Substitutions in a nanobody against a Myxococcota DUF3106 domain-containing protein

The starting design is a 120-residue nanobody that sits against a largely helical surface of a DUF3106 domain-containing protein from Myxococcota. All structures here are computed, and each mutant is judged by its predicted interface, not by a measured affinity.

Target sequence, possibly one domain of the protein: MNGLMEATRQRLEHWETRLQRALTRSSPAAQARIQRELMELWDRKHALPELSEEQLRTLHTHLQREPSEWLRTPMASAA

Starting nanobody: QVQLQESGGGLVQPGGSLRLSCAASGSISSMNAMGWYRQTPGNQRELVATITVFGRTRYADSLKGRFTISRENAENTVYLQMNSLKPEDTAIYYCKYVRYIGIDDAYEYWGQGTQVTVSS

A model of the two together, with the target as the first chain:
Amino acid sequence: MNGLMEATRQRLEHWETRLQRALTRSSPAAQARIQRELMELWDRKHALPELSEEQLRTLHTHLQREPSEWLRTPMASAA
Amino acid sequence: QVQLQESGGGLVQPGGSLRLSCAASGSISSMNAMGWYRQTPGNQRELVATITVFGRTRYADSLKGRFTISRENAENTVYLQMNSLKPEDTAIYYCKYVRYIGIDDAYEYWGQGTQVTVSS
């Protein structure tokens, strides 16, 4: 249990780092999108202790892909 | 320095509805999330729902379909529409505001809570 949460946290931090690096090299329009994605990742990281096991596994699976691929569509119950 | 003003709690019969409101004032940030948590005596505060400033929502698994969170960004106000209320929904409902400052920096602010009682 704690192992999946920690692996998920590490994957979140990996994407945060990559997005922050991309921010400095991006156009103003891309910067706005990247900032939105960063905030959404920060919200997920802050929420980790509150996630059910199913929500945590779903989030971990999403984090195998770039945030732009899975954050595009609003979801009522997504982790 | 964020102040939260909750309203809308009260007594309702099973099957009824309530709408909670929480207005945030003070040092409002552009990067924030708001939400509702609830607590019964002897238990930890548990998530009900959250919504980011960009509109992305998250709900406790057990509450899917009965509760809806929404927000009005111009008023810095979050709402919780609670339908089909059951006695087990009886709790103190707390508003939460999270201000994000950057990587790993988040400040949490909590309301004083509003009582919701579902009883005949």
């Amino acid at each position: 249990m704690n192992g999946l949460m920690e692996a998920t946290r590490q994957r979140l931090e990996h994407w945060e780092t990559r997005l922050q690096r991309a921010l400095t090299r991006s156009s103003p329009a891309a910067q706005a999108r990247i900032q939105r994605e960063l905030m959404e990742l920060w919200d997920r990281k802050h929420a980790l202790p509150e996630l059910s096991e199913e929500q945590l596994r779903t989030l971990h699976t999403h984090l195998q892909r770039e945030p732009s691929e899975w954050l595009r569509t609003p979801m009522a119950s997504a982790a | 320095q964020v102040q939260l003003q909750e309203s809308g709690g009260g007594l309702v019969q099973p099957g009824g509805s309530l709408r909670l409101s929480c207005a945030a004032s003070g040092s409002i940030s552009s990067m924030n999330a708001m939400g509702w948590y609830r607590q019964t005596p002897g238990n930890q505060r548990e998530l009900v729902a959250t919504i980011t400033v960009f509109g992305r929502t998250r709900y406790a698994d057990s509450l899917k379909g009965r509760f809806t969170i929404s927000r009005e960004n111009a008023e810095n106000t979050v709402y919780l529409q609670m339908n089909s209320l059951k006695p087990e929904d009886t709790a103190i409902y707390y508003c939460k505001y999270v201000r994000y400052i950057g990587i790993d920096d988040a400040y949490e602010y909590w309301g004083q809570g509003t009582q919701v009682t579902v009883s005949s």

Numbering is sequential along each chain and follows no antibody scheme. The nanobody's Met31 in CDR1, Thr52 and Phe54 in CDR2, and Tyr100 in CDR3 gather around the target's Met39. Further along, the target's Glu50 forms salt bridges with the nanobody's Arg58 and Lys96 and a hydrogen bond with framework Tyr37. CDR3 also reaches the target's Glu16, Gln20, Lys45 and His46, while Arg56 in CDR2 extends to the target's backbone at Leu71 and Thr73. Each mutant is built on the current lead, initially this design, and compared with it.

1. Arg58→His changes a CDR2 residue that forms a salt bridge with the target's Glu50 and packs against its Leu51. Predicted binding is far weaker, and the starting design remains the lead. The mutant cannot be placed on the target with confidence. Histidine is shorter and mostly neutral, so it probably supplies neither the reach nor the charge that Glu50 calls for.

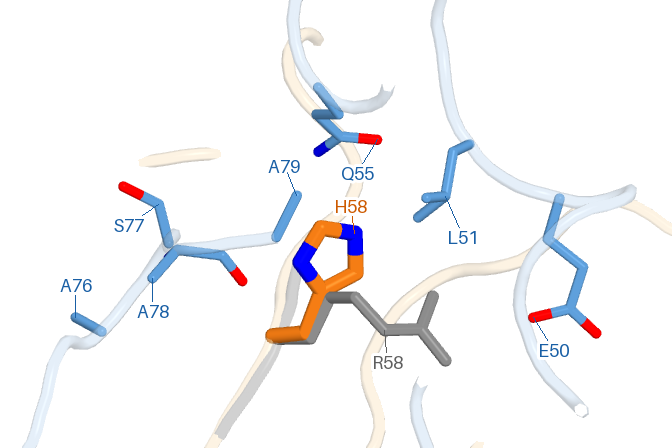
Arg58→His laid onto the starting pose near Glu50, Leu51 and Gln55, with the old side chain gray, the new one orange and target residues blue. Here and below, any dashes link polar atoms that lie close in one sampled model; the text follows the consensus of the predictions, so the two can differ.

2. Ile103→Tyr puts an aromatic ring in CDR3, where isoleucine rests against the target's Glu16 and Gln20. The mutant outperforms the starting design in silico and becomes the current lead. The tyrosine only grazes the target's Glu16, Gln20 and Trp42, and the nanobody's Arg56 loses its salt bridge to Glu40, so the contacts do not explain the gain.

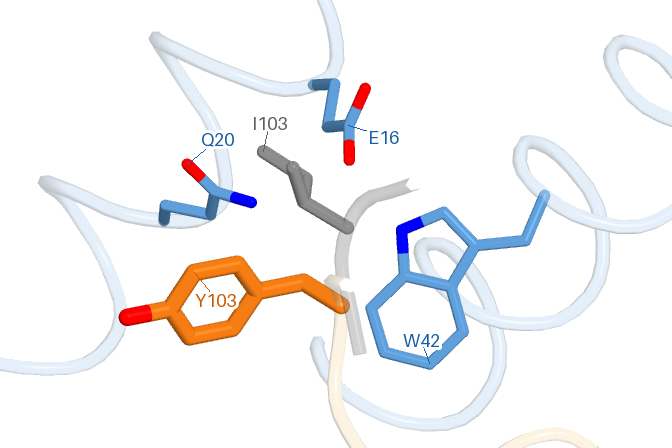
Ile103→Tyr with the target's Glu16, Gln20 and Trp42.

3. Arg56→Ser shortens a CDR2 side chain that packs on the target's Glu40 and Leu71, hydrogen-bonds to the Leu71 backbone and lies close to the target's Arg44. Computed binding goes up, and the current lead now carries both Ser56 and Tyr103. Serine gives up the Leu71 contacts but hydrogen-bonds to Glu40. With its salt bridge already gone, the arginine may have offered too little to offset repulsion from Arg44.

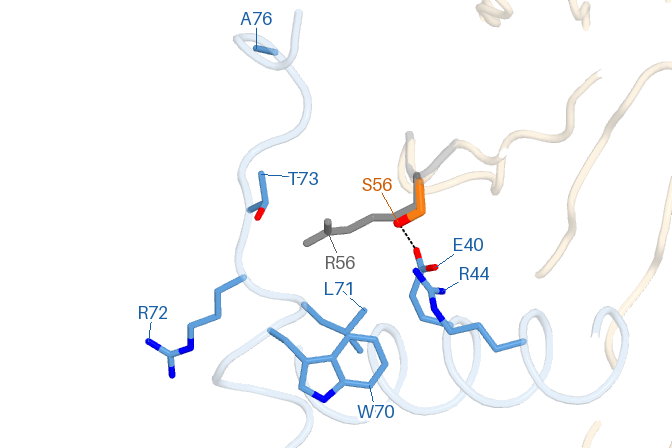
Arg56→Ser with the target's Glu40, Arg44 and residues around Leu71.

4. Thr52→Asn alters a CDR2 residue that nestles against the target's Met39, Glu40 and Asp43 and hydrogen-bonds to Glu40. The calculation disfavors the substitution, and threonine stays. Asparagine hydrogen-bonds to both Glu40 and Asp43 but packs only on Met39. The snug fit of a small, branched side chain seems to be worth more here than an added polar contact.

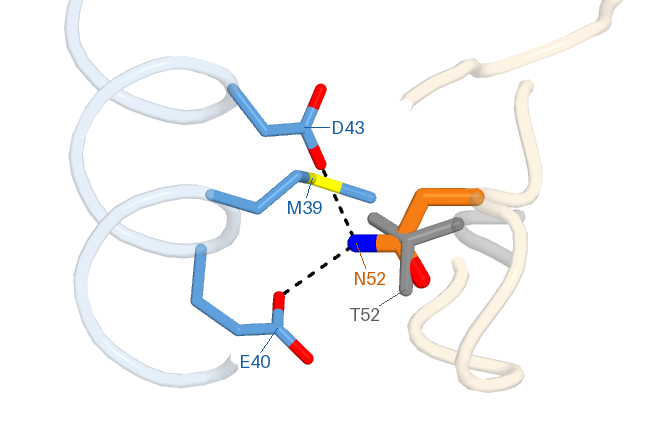
Thr52→Asn with the target's Met39, Glu40 and Asp43.

5. Tyr100→Lys replaces the CDR3 ring that lies across the target's Met39, Trp42, Asp43 and His46 and hydrogen-bonds to Asp43. This mutant underperforms badly in silico and is set aside. Lysine still touches Met39 and Trp42 but does not engage Asp43, despite its complementary charge, or His46. Neighboring contacts shift too: the nanobody's Arg58 gains a salt bridge to Asp43 and leaves Leu51, while its Thr52 comes off Met39. A flexible chain probably cannot fill the space as the broad ring does.

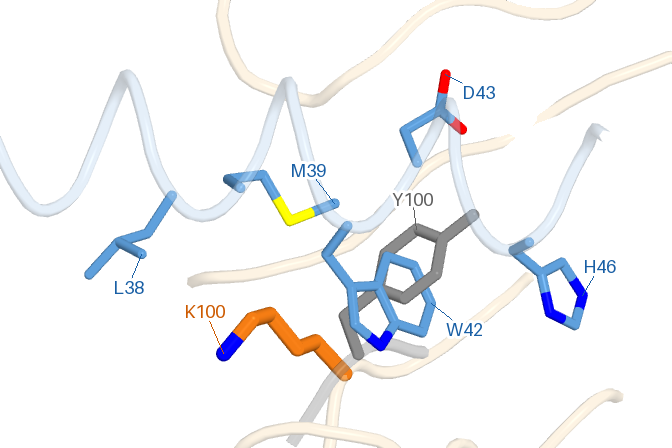
Tyr100→Lys with the target's Leu38, Met39, Trp42, Asp43 and His46.

6. Arg58→Asp reverses the charge of the residue that pairs with the target's Glu50 and leans on its Leu51. Computed binding drops sharply, so the lead keeps arginine. No reliable pose emerges. Aspartate would remove the salt bridge and bring a negative charge toward Glu50, although the histidine result suggests that losing the arginine is costly even without repulsion.

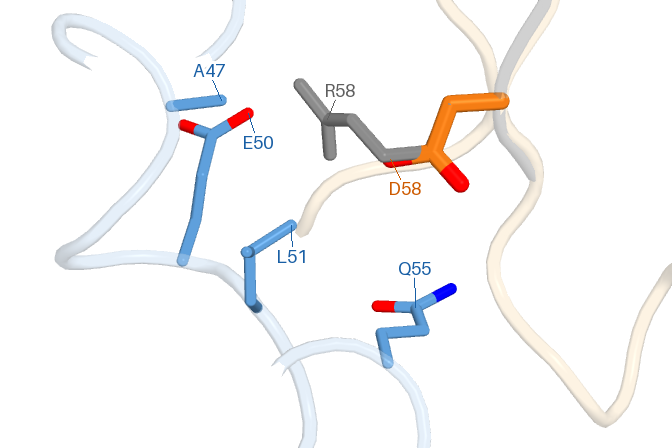
Arg58→Asp laid onto the lead's pose, with the target's Ala47, Glu50, Leu51 and Gln55.

7. Tyr100→Asp puts a short acid in place of the ring that spans the target's helix from Met39 to His46. The substitution is strongly disfavored by the calculation and is not kept. The nanobody's position on the target becomes uncertain. The likely cause is lost packing, perhaps compounded by a carboxylate facing the target's Asp43.

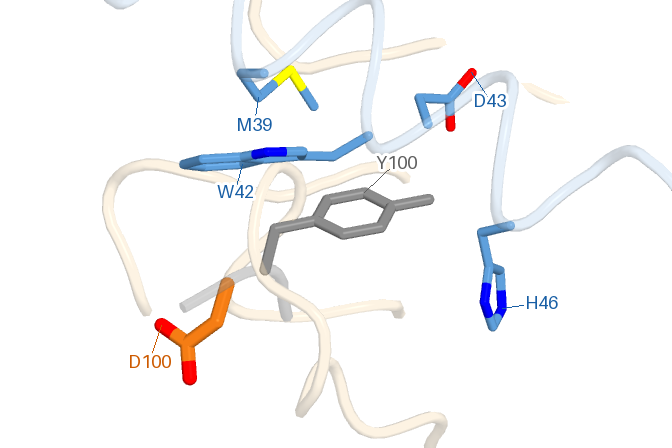
Tyr100→Asp laid onto the lead's pose, with the target's Met39, Trp42, Asp43 and His46.

8. Gly55→Trp adds a large side chain in CDR2, where glycine just brushes the target's Met75. Predicted binding is much weaker, and glycine is retained. The model finds no convincing arrangement of the complex. The indole may not fit, or the loop may need a backbone conformation that glycine adopts easily; this mutant cannot distinguish the two.

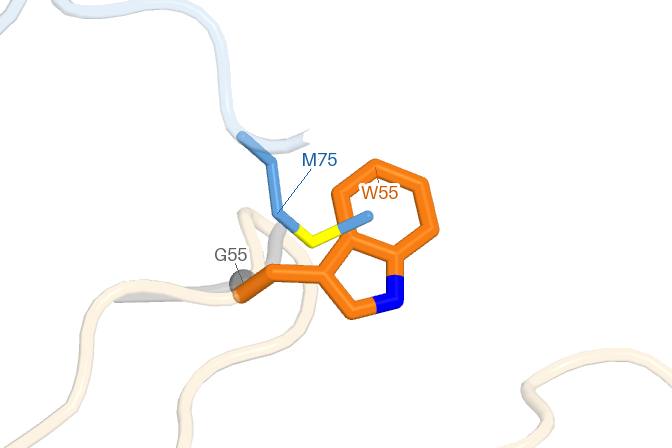
Gly55→Trp laid onto the lead's pose, beside the target's Met75.

9. Lys96→Leu removes a positive charge at the base of CDR3, which in the current lead makes only marginal contact with the target's His46 and Glu50. Computed binding falls a long way, leaving the lead unchanged. Leucine has no consistent contact with the target, though the nanobody's Asp61 gains packing on Gln55. So light a contact hardly explains so large a loss. Lysine may help through longer-range attraction to Glu50, its partner in the starting design, or by supporting the loop.

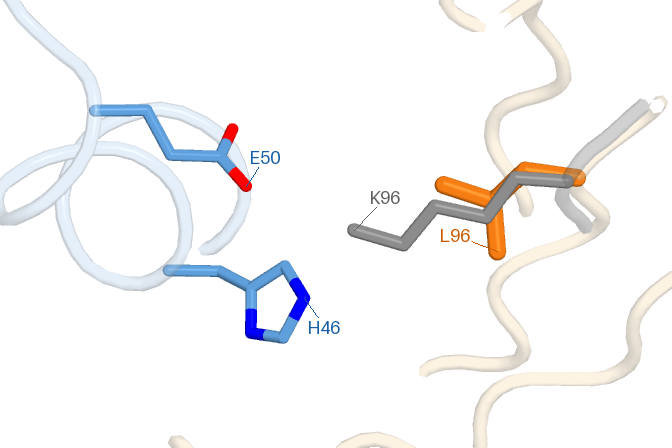
Lys96→Leu with the target's His46 and Glu50.

10. Ser56→Asn enlarges the CDR2 residue that hydrogen-bonds to the target's Glu40. The mutant underperforms the current lead in silico, so serine stays. Asparagine keeps the hydrogen bond and adds packing on Glu40, which gives no obvious reason for the loss. Since serine is also favored over arginine, the site may simply suit a small side chain.

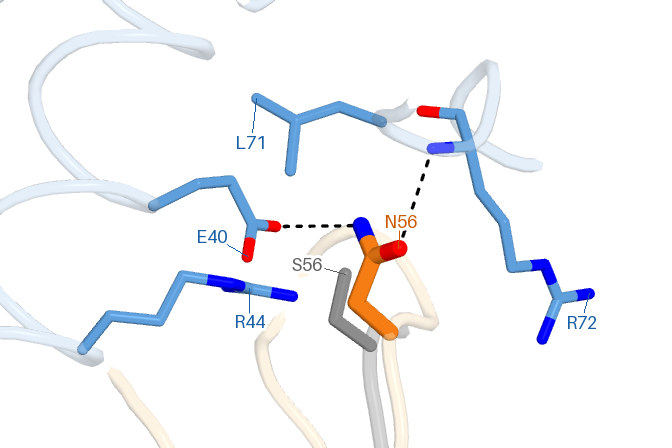
Ser56→Asn with the target's Glu40, Arg44, Leu71 and Arg72.

11. Glu108→Asp trims a methylene from a CDR3 residue that both hydrogen-bonds to and packs against the target's His46. Predicted binding is essentially unchanged, and the lead keeps glutamate. Aspartate preserves the hydrogen bond without the packing, suggesting that the extra length contributes little.

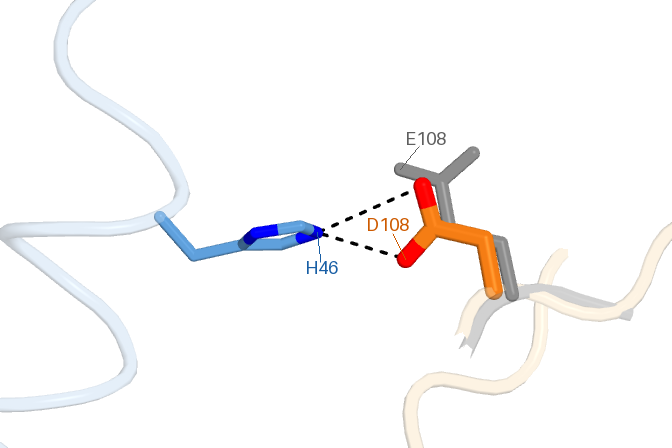
Glu108→Asp with the target's His46.

12. Phe54→Glu exchanges a CDR2 ring, which packs on the target's Arg36 and Met39, for an acid. The calculation heavily disfavors this mutant, and it is dropped. It yields no trustworthy pose. Glutamate could in principle pair with Arg36, but it offers Met39 little nonpolar surface and would sit near the target's Glu40.

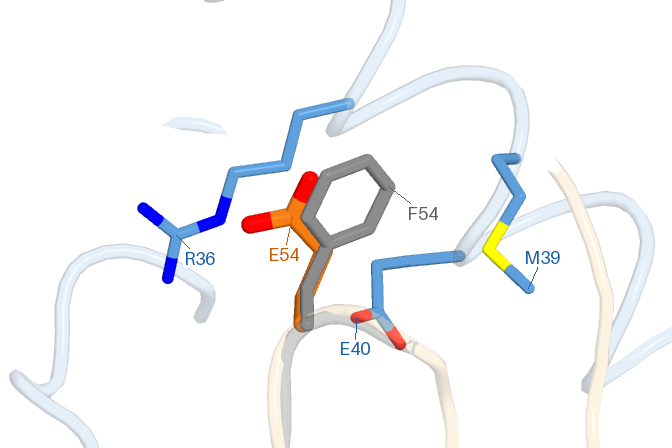
Phe54→Glu laid onto the lead's pose, with the target's Arg36, Met39 and Glu40.

13. Tyr100→Gly strips away the side chain that covers the target's Met39, Trp42, Asp43 and His46. Computed binding goes down steeply, and tyrosine remains. The complex has no well-defined pose. Glycine introduces no charge, so the missing ring is the simplest explanation, though a more flexible CDR3 could contribute.

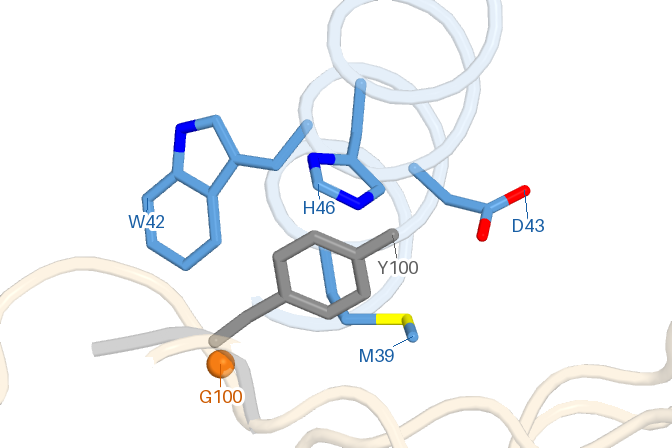
Tyr100→Gly laid onto the lead's pose, with the target's Met39, Trp42, Asp43 and His46.

14. Arg58→Tyr offers a large, neutral side chain in place of the arginine that contacts the target's Glu50 and Leu51. The mutant underperforms by a wide margin in silico and is not carried forward. Its placement on the target is unresolved. Tyrosine can pack and donate a hydrogen bond, so this result, with those for histidine and aspartate, points to a need for a long, positively charged side chain.

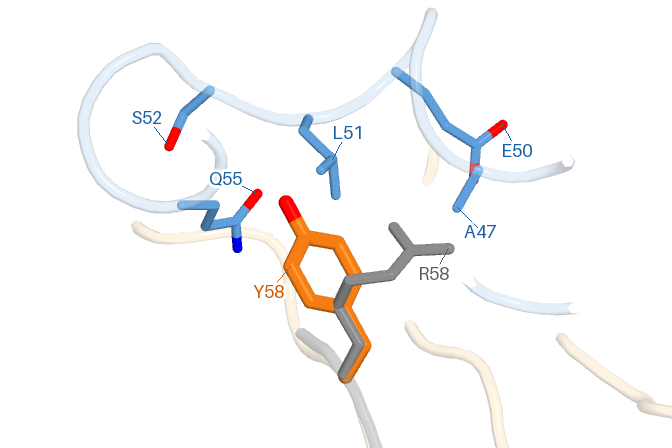
Arg58→Tyr laid onto the lead's pose, with the target's Ala47, Glu50, Leu51, Ser52 and Gln55.

15. Phe54→Ala cuts the ring lying against the target's Arg36 and Met39 back to a methyl group. Predicted binding is far weaker, so phenylalanine stays. The model cannot settle on a binding mode. Because neutral alanine and charged glutamate are both so poorly tolerated, loss of the ring's packing is the probable common cause.

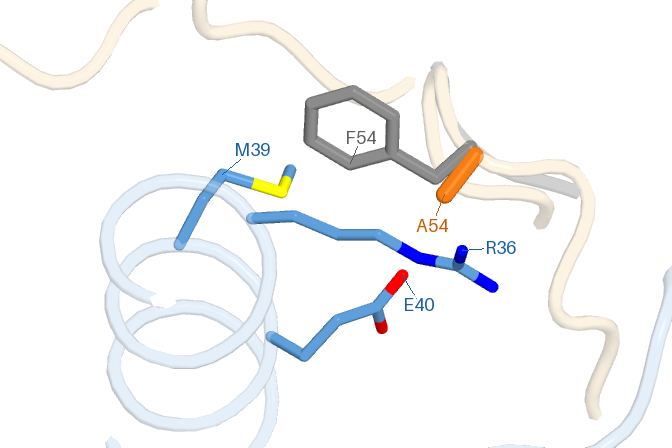
Phe54→Ala laid onto the lead's pose, with the target's Arg36, Met39 and Glu40.

16. Tyr100→Asn places a neutral amide where tyrosine hydrogen-bonds to the target's Asp43 and packs on Met39, Trp42 and His46. It is strongly disfavored by the calculation, and the lead stands. No dependable pose is found. Asparagine can donate hydrogen bonds, but like lysine, aspartate and glycine it lacks the flat surface this site appears to need.

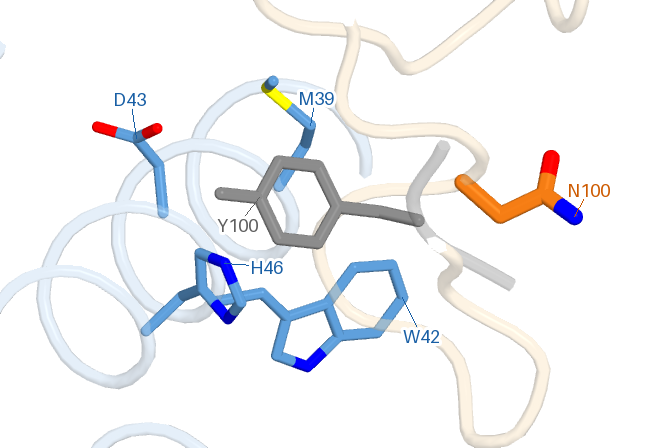
Tyr100→Asn laid onto the lead's pose, with the target's Met39, Trp42, Asp43 and His46.

17. Thr52→His introduces a ring where threonine fits against the target's Met39, Glu40 and Asp43. Computed binding is greatly reduced, and the substitution is discarded. The prediction gives no secure position for the nanobody. Histidine is bulkier than asparagine and costs more, consistent with a tight space that suits threonine.

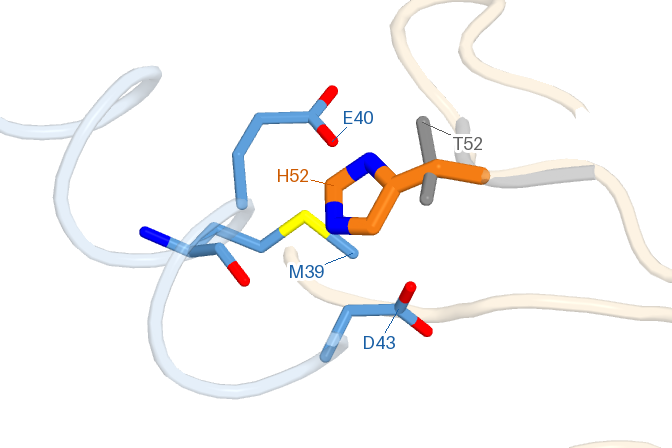
Thr52→His laid onto the lead's pose, with the target's Met39, Glu40 and Asp43.

The best design overall is mutant 3, which carries Ile103→Tyr and Arg56→Ser. Its predicted binding is far stronger than the starting design's, and its interface is modelled with confidence.

Final nanobody: QVQLQESGGGLVQPGGSLRLSCAASGSISSMNAMGWYRQTPGNQRELVATITVFGSTRYADSLKGRFTISRENAENTVYLQMNSLKPEDTAIYYCKYVRYIGYDDAYEYWGQGTQVTVSS

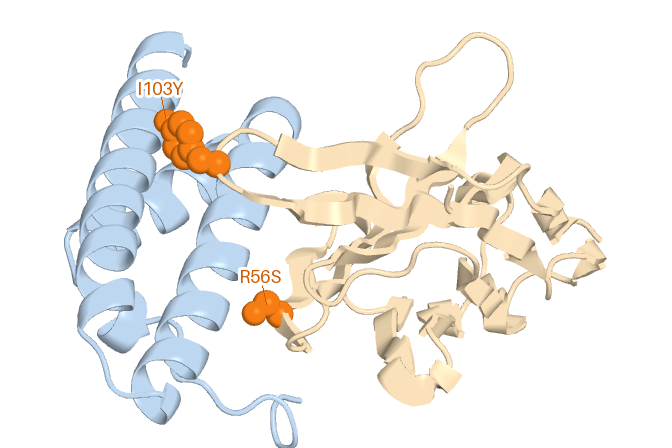
The final complex, with the target pale blue, the nanobody pale orange and the substituted side chains Ser56 and Tyr103 as orange spheres.

For this target, the predictions favor aromatic packing around its Met39. The nanobody's Phe54 covers the Arg36 side, and its Tyr100 covers Trp42 and His46 while hydrogen-bonding to Asp43. Every replacement tried at either position is heavily disfavored, although none is another aromatic. Near the target's Glu50 the predictions favor positive charge, with the nanobody's Arg58 making the salt bridge and Lys96 apparently mattering more than its contacts suggest.

Around the target's Glu40, small hydroxyl side chains do best, namely Thr52 and Ser56, with glycine favored over tryptophan at neighboring position 55. In CDR3, tyrosine is preferred to isoleucine at 103, where it rests on the target's Glu16 in the final model, and either acid serves at 108 opposite His46. The nanobody's Met31, Tyr37, Tyr59, Asp61, Val98 and Asp104 also make contacts but are untested. The calculations argue against removing the rings at 54 and 100, giving up the positive charges at 58 and 96, or adding bulk at 52, 55 and 56, even where a larger side chain gains a contact.